A two-helix minibinder against human cohesin subunit SA-1

A tryptophan, flanked by a methionine, a tyrosine and a phenylalanine, marked one end of a largely helical site on the SCD domain of human cohesin subunit SA-1.

Target sequence: FVHRYRDAIAEIRAICIEEIGVWMKMYSDAFLNDSYLKYVGWTLHDRQGEVRLKCLKALQSLYTNRELFPKLELFTNRFKDRIVSM

Starting binder, 73 residues: SEEEKREILREHRSIARQRIKILRSALEELDEIAEENPDDEEVQKTVRENKRQIRKFIRMFNDFLRIIAEKLQ

Co-folded model of the target and the binder:
């Protein structure tokens, strides 16, 4: 029972991080900031691989846009070892 | 185009509202689970942890809805 509910919550976490990634890319002025990036960085350590994969894909999508690099600079320096090891 | 951007905003507003509804329903289900297992501390701990995470997502989606409303004004 508890294990099955944890799987459902993981699926919800994956969907939510995917949508947050869309917000940060579409509306970077409002969402690409330390508050939301901190949540992304925390989610890179999620217990569920599906959540981590969705989180990594959202992050990779942000780095394909060179205009966003200045806003991503502190995050890159803080989490570069984690990003490389993944 | 600006009209395409506004349609995309409306679409994601609808998605956010749907996600909040699902998250609130999950809170209700967790409350029922806790009520059905009042003496099981592992269940109580799991429910508390999941509710905390769900509330955080609800706050994030509410922030998103607020910002979208401003952009659609």
């Amino acid at each position: 029972f508890v294990h099955r509910y944890r799987d459902a919550i993981a699926e919800i976490r994956a969907i939510c991080i995917e949508e947050i990634g869309v917000w940060m890319k579409m509306y970077s002025d409002a969402f690409l900031n330390d508050s939301y990036l901190k949540y992304v960085g925390w989610t890179l350590h999620d217990r569920q691989g599906e959540v981590r994969l969705k989180c990594l894909k959202a992050l990779q999508s942000l780095y394909t846009n060179r205009e966003l690099f200045p806003k991503l600079e502190l995050f890159t320096n803080r989490f570069k070892d984690r990003i490389v090891s993944m | 185009s600006e009209e395409e951007k506004r349609e995309i905003l409306r679409e994601h507003r609808s998605i956010a509202r749907q996600r909040i509804k699902i998250l609130r329903s999950a809170l209700e289900e967790l409350d029922e689970i806790a009520e059905e297992n009042p003496d099981d501390e592992e269940v109580q701990k799991t429910v508390r942890e999941n509710k905390r995470q769900i509330r955080k997502f609800i706050r994030m989606f509410n922030d998103f809805l607020r910002i979208i409303a401003e952009k659609l004004q």

All structures and all shifts in binding described here came from computation, not from experiment.

At the start, the binder's first helix laid Leu9, His12, Arg19, Leu30 and Ile33 along the target. Its second helix presented Phe57, Phe61 and Phe64, the latter two against that tryptophan, target Trp23. Each step altered the incumbent, the best design so far, and its changes were carried forward only if it became the new incumbent.

Step 1. Changing binder His12 to Phe and Arg19 to Lys gave a design that probably ranked worse. Phe12 kept the histidine's contact with target Met26 and added Trp23 and Phe31, while position 19 moved from target Ile15 to Cys16. On the second helix, Phe61 lost target Glu19 and Ile67 lost target Ala30, so one helix may have gained at the other's expense.

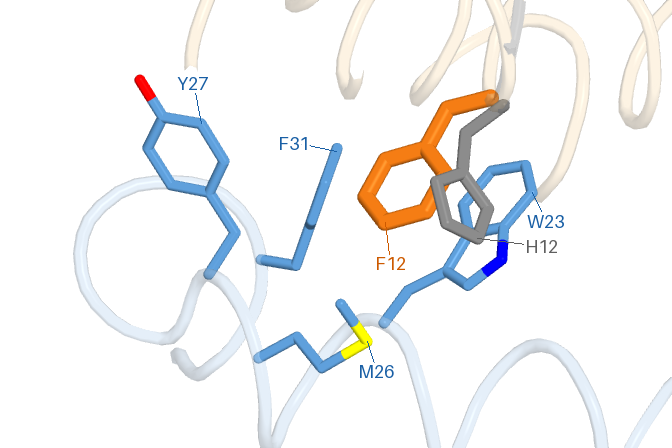
Binder His12 (gray) to Phe (orange), with the old binder laid onto the new pose and target Trp23, Met26, Tyr27 and Phe31 in blue. The close-ups each come from a single predicted structure, whose polar contacts are dashed; the description keeps to bonds found in a majority of the models.

Step 2. With His12 changed to Tyr and Phe64 to Leu, the binder ranked far worse. The histidine had rested on target Met26, and the phenylalanine on target Trp23, Tyr27 and Phe31. The variant could not be placed reliably, leaving no new contacts to explain the result.

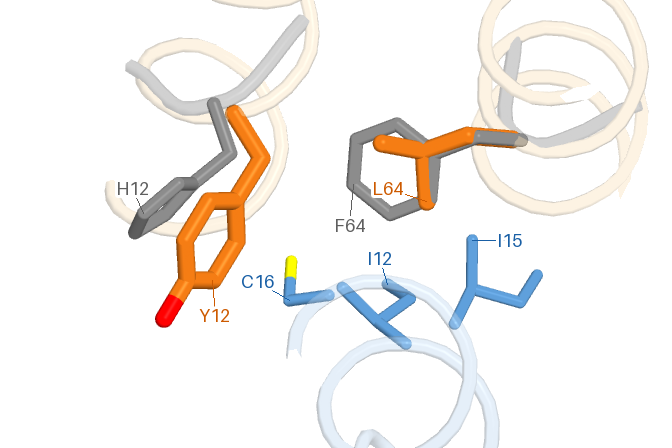
Binder His12 to Tyr and Phe64 to Leu, with the old binder laid onto the new pose, and target Ile12, Ile15 and Cys16.

Step 3. Binder Leu9 to Phe, paired with Arg19 to Trp, probably ranked worse. Position 9 left target Tyr27 for Met26, and binder His12 moved from that methionine to target Val22. Trp19 covered target Ile12 as well as Ile15. The larger rings found nonpolar partners, but perhaps disturbed the seating of the first helix.

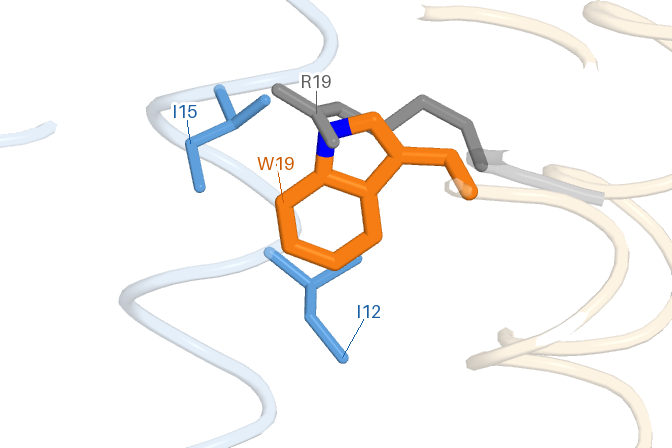
Binder Arg19 to Trp beside target Ile12 and Ile15.

Step 4. Binder Asn50 to Ile and Phe57 to Ile left the ranking about the same. Ile50 added target Tyr5 to the existing contact with Ile9. Ile57 kept target Cys16 but exchanged Arg13 and Tyr39 for Ile12. Either gains and losses cancelled, or the ring at position 57 contributed less than its size suggested.

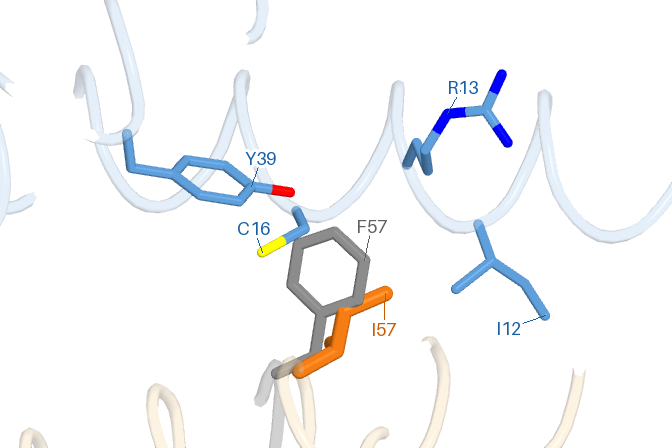
Binder Phe57 to Ile among target Ile12, Arg13, Cys16 and Tyr39.

Step 5. The combination of binder Arg19 to Lys and Asn50 to Asp ranked better and became the incumbent. Lys19 lay against target Ile15, as the arginine had. Whereas Asn50 had simply touched target Ile9, Asp50 formed salt bridges with target Arg13 and Arg47. Aspartate adds a negative charge with little difference in shape, making it the likelier source of the gain, although it was not tested alone.

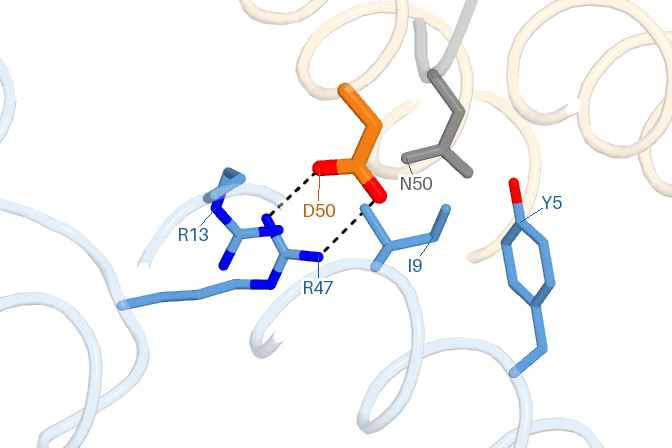
Binder Asn50 to Asp with target Tyr5, Ile9, Arg13 and Arg47.

Step 6. A single change, binder Lys56 to Arg, ranked better and was kept. The arginine retained the lysine's contact with target Tyr39 and also reached Trp42, plausibly because its flat guanidinium group lies well against aromatic rings. Nearby, binder Asp63 gained a hydrogen bond to target Tyr36, while binder Gln53 lost one to target Arg13.

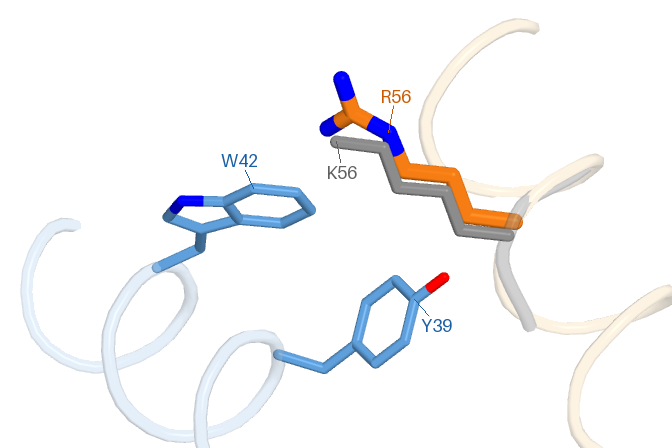
Binder Lys56 to Arg next to target Tyr39 and Trp42.

Step 7. When binder Lys19 went to Ile and Met60 to Trp, the design ranked worse. Ile19 touched target Glu19 in addition to Ile15, and Trp60 met the same target residues as the methionine: Ile20, Tyr36 and Tyr39. The binder shifted, however, and its Leu23, Leu30 and Asp50 all lost packing. A rigid indole may have needed more room than the flexible chain it replaced.

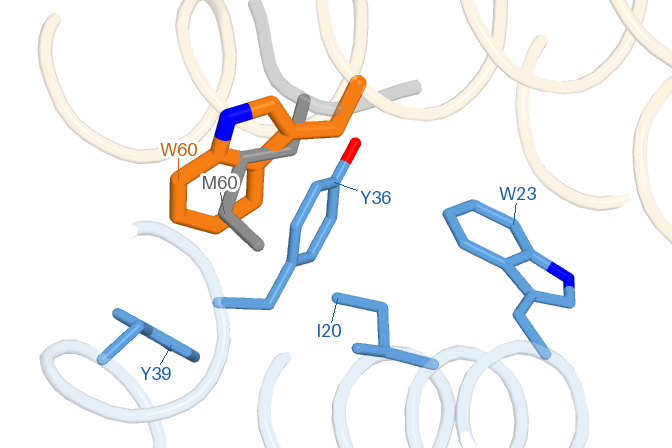
Binder Met60 to Trp among target Ile20, Trp23, Tyr36 and Tyr39.

Step 8. Binder His12 to Phe, together with Val43 to Ile, ranked far worse. In the incumbent, His12 touched target Val22 and hydrogen-bonded to target Glu19. Phenylalanine, unable to make that bond, lay against target Trp23 and Tyr27 instead. Position 43, previously without a steady partner, only grazed target Arg6. As in step 1, binder Phe61 lost target Glu19, suggesting that the added ring unsettled its neighbors.

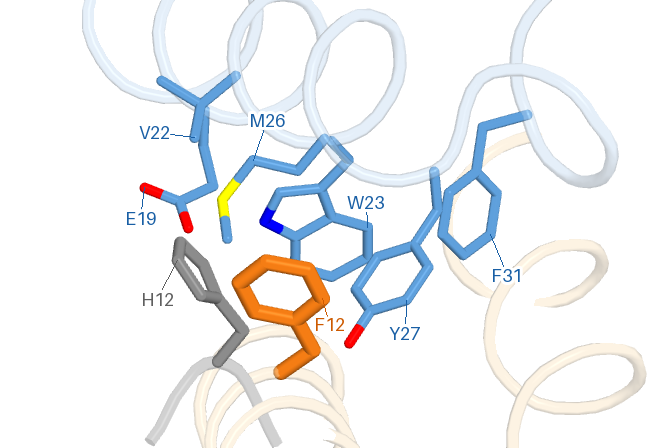
Binder His12 to Phe with target Glu19, Val22, Trp23 and Tyr27.

Step 9. The design carrying binder Thr46 to Trp and Val47 to Leu ranked worse. Both original residues had only brushed the target. Trp46 now rested on target Tyr5 and Arg6, while Leu47 found no lasting partner. Binder Asp50 lost its salt bridge to target Arg47, and binder Leu30 its contact with target Ile9, which may have outweighed the new packing at the rim.

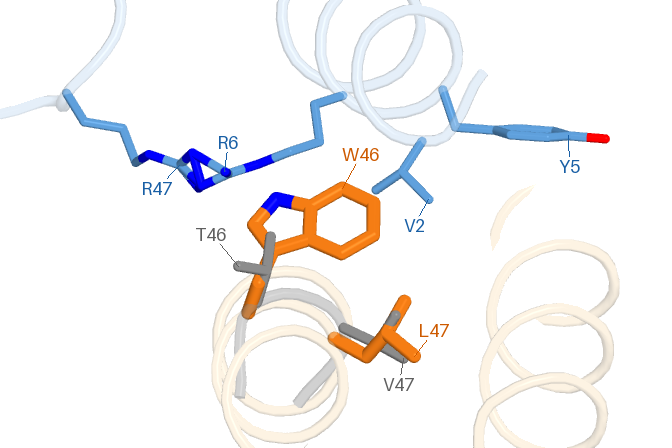
Binder Thr46 to Trp and Val47 to Leu near target Val2, Tyr5, Arg6 and Arg47.

Step 10. Binder His12 to Phe, together with Phe64 to Gly, ranked better, and both changes were retained. Position 12 gave up its hydrogen bond to target Glu19 and settled on target Trp23, Met26 and Phe31, taking over the two aromatic partners of binder Phe64. The binder backbone at Gly64 and Met60 now hydrogen-bonded to target Tyr36, replacing the bond from binder Asp63. Read alongside steps 1 and 8, this suggested that rings at positions 12 and 64 competed for one patch, and that glycine made room.

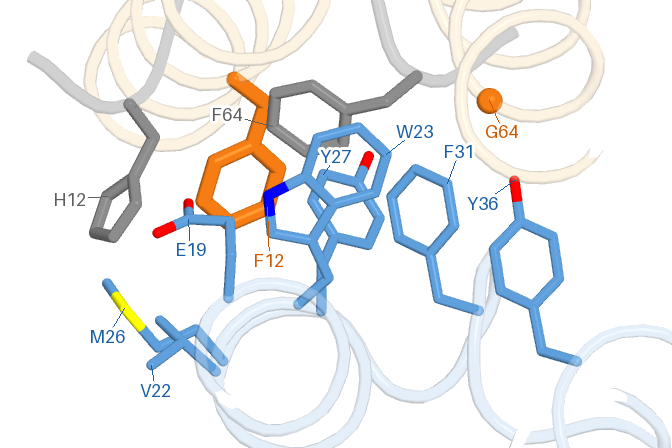
Binder His12 to Phe and Phe64 to Gly with target Glu19, Trp23, Met26, Phe31 and Tyr36.

Step 11. Three binder changes, Leu9 to Trp, Val43 to Ala and Asp63 to Trp, together ranked worse. Trp9 extended from target Tyr27 to Phe31, Trp63 lay on target Ser35 and Tyr36 where the aspartate had made little contact, and position 43 stayed clear of the interface. Binder Phe12 lost target Phe31, so Trp9 may merely have displaced a well-seated neighbor.

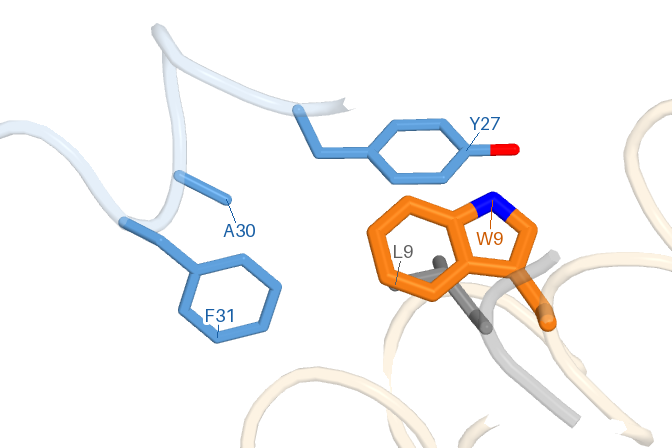
Binder Leu9 to Trp beside target Tyr27, Ala30 and Phe31.

Step 12. Changing Leu23 to Val and Asp63 to Val made the binder rank far worse. Leu23 had been seated on target Ile12 and Cys16, which the shorter valine scarcely reached, and binder Ile8, Phe12 and Ile22 also lost contacts. Position 63 remained peripheral. Lost reach at position 23 was a plausible cause, though two valines could also have weakened the helices, which tend to disfavor beta-branched residues.

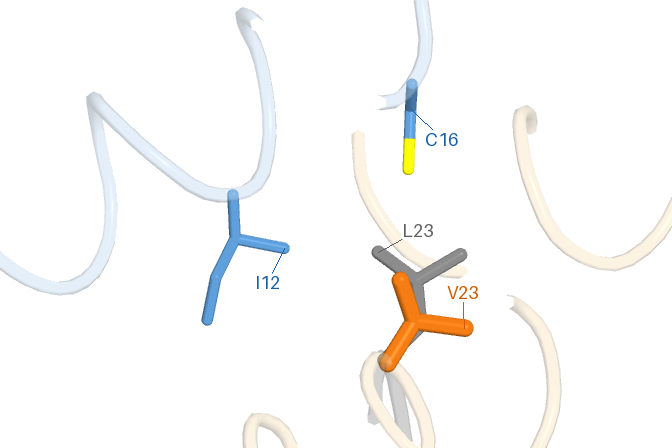
Binder Leu23 to Val with target Ile12 and Cys16.

Step 13. With binder Arg59 changed to Trp and Gly64 to Leu, the ranking was far worse. Arg59 had only skimmed target Tyr39, whereas the Gly64 backbone had hydrogen-bonded to target Tyr36. No dependable model of the new complex emerged. Leucine may have crowded both that tyrosine and binder Phe12, but an effect of Trp59 could not be excluded.

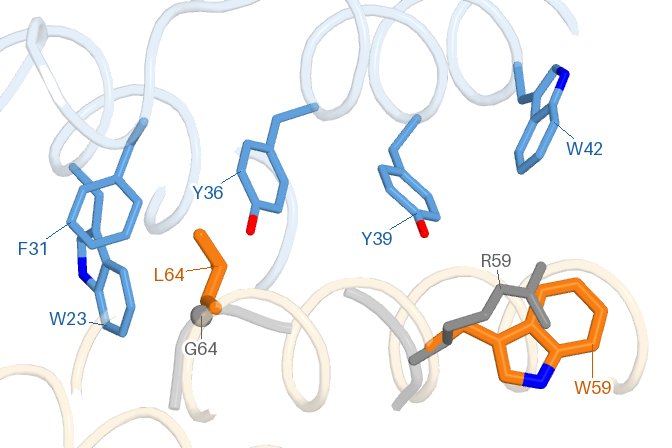
Binder Gly64 to Leu and Arg59 to Trp with target Trp23, Phe31, Tyr36, Tyr39 and Trp42.

Step 14. On its own, binder Arg56 to Tyr ranked worse. The arginine by now rested only on target Trp42, and the tyrosine reached both Tyr39 and Trp42. Binder Asp50, however, lost target Ile9 and traded its salt bridge with target Arg13 for one with Arg6. The cost may therefore have arisen some distance from the change itself.

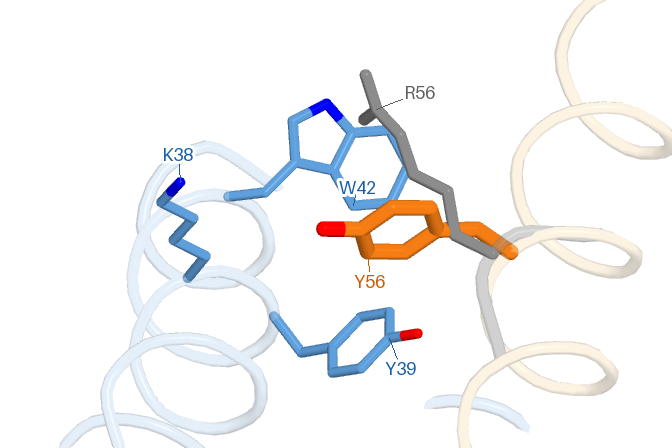
Binder Arg56 to Tyr beside target Lys38, Tyr39 and Trp42.

Step 15. Binder Ile15 to His with Arg56 to Phe ranked about level with the incumbent, which stayed in place. His15 added a hydrogen bond to the existing contact with target Glu19, and Phe56 touched target Tyr39 as well as Trp42. Binder Lys19 gained a salt bridge to target Glu19, while binder Phe12 lost target Met26. The contacts did not explain why these gains brought no advantage.

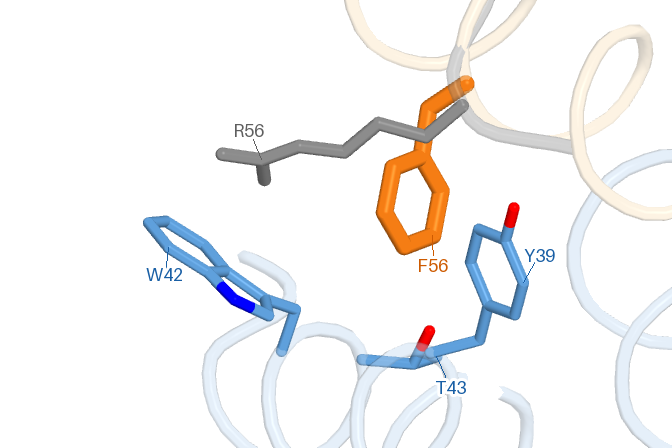
Binder Arg56 to Phe beside target Tyr39, Trp42 and Thr43.

Step 16. The pairing of binder Arg56 to Leu and Phe61 to Val ranked far worse. Arg56 had lain on target Trp42, and Phe61 had spanned target Cys16, Glu19, Ile20 and Trp23 in the middle of the site. Valine could hardly fill that space, making it the stronger suspect, but the variant's position on the target was too uncertain to confirm this.

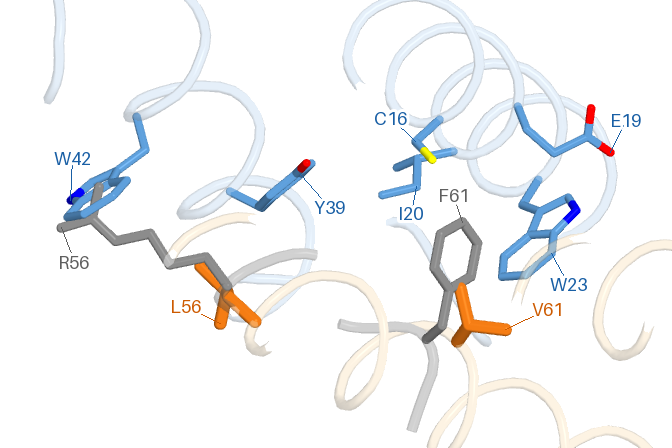
Binder Phe61 to Val and Arg56 to Leu with target Cys16, Glu19, Ile20, Trp23, Tyr39 and Trp42.

Step 17. Binder Glu49 to Gln, Arg56 to Trp and Phe57 to Ala together ranked better, giving a new incumbent. Trp56 extended the arginine's contact with target Trp42 to Lys38 and Tyr39. Ala57 touched target Tyr39, giving up the phenylalanine's contacts with Arg13, Cys16 and Ile17, while position 49 still only grazed target Arg47. Shrinking one residue may have let its broad neighbor settle, although no variant separated the three changes.

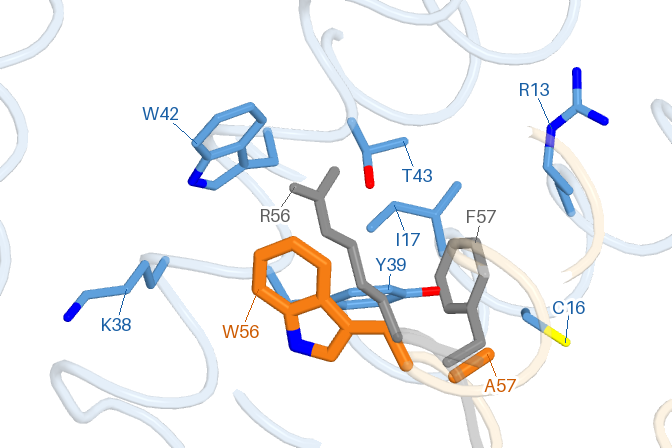
Binder Phe57 to Ala and Arg56 to Trp with target Arg13, Cys16, Ile17, Lys38, Tyr39 and Trp42.

Step 18. After binder Ile22 to Leu and Glu36 to Phe, the ranking was essentially unchanged, and neither was kept. Ile22 had rested on target Ile12, whereas leucine only brushed Ile12 and Ile15. Phe36 made glancing contact with target Phe1, where the glutamate had had no steady partner. Both changes seemed too peripheral to matter much.

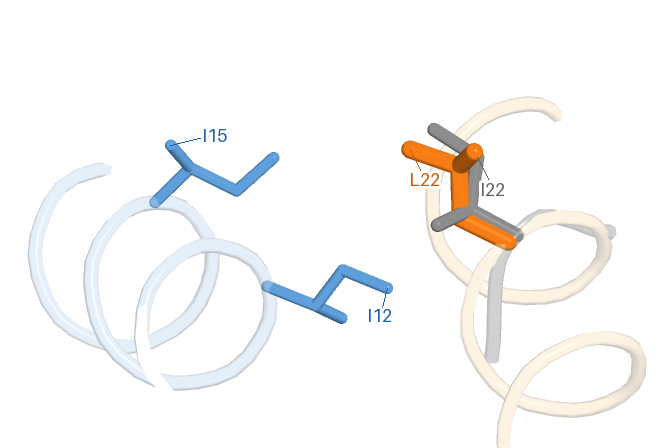
Binder Ile22 to Leu near target Ile12 and Ile15.

The best design overall was that of step 17, which ranked far better than the start and had a confidently predicted interface. It carried His12 to Phe, Arg19 to Lys, Glu49 to Gln, Asn50 to Asp, Lys56 to Trp, Phe57 to Ala and Phe64 to Gly.

Final binder: SEEEKREILREFRSIARQKIKILRSALEELDEIAEENPDDEEVQKTVRQDKRQIRWAIRMFNDGLRIIAEKLQ

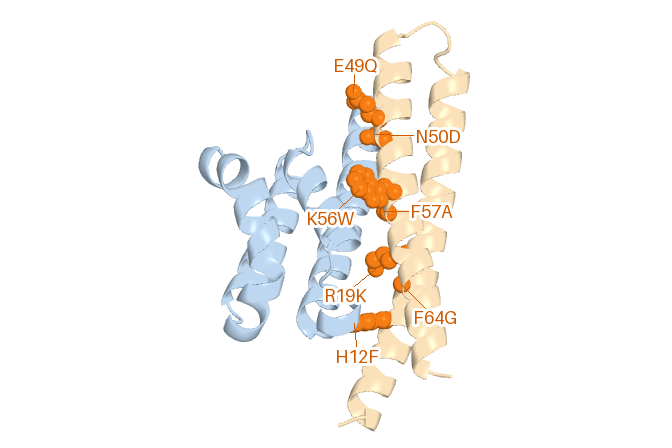
The whole final complex, with the target pale blue, the binder pale orange and the side chains that differ from the start as orange spheres.

The predictions favored a nonpolar core, with binder Phe61 against target Cys16, Ile20 and Trp23, binder Leu23 against target Ile12 and Cys16, and a flexible binder Met60 beside target Tyr36 and Tyr39. Binder Leu9 and Leu30 covered the two ends, at target Tyr27 and at target Tyr5 and Ile9. A short acidic side chain at binder position 50 was favored for pairing with target Arg13 and Arg47.

They also favored aromatic rings accompanied by small residues. Binder Phe12 suited target Trp23 and Phe31 when position 64 was glycine, with its backbone open to target Tyr36. Binder Trp56 suited target Lys38, Tyr39 and Trp42 alongside alanine at 57; with phenylalanine there, arginine at 56 ranked better than lysine or tyrosine.

Designs that shortened binder positions 23 or 61, placed leucine at 64, or added large rings at 9, 46, 59 or 60 were disfavored, although each of these changes came with others. Additional contacts alone were a poor guide to predicted binding, which tended to improve when a new side chain had room and left the core packing and both salt bridges largely intact.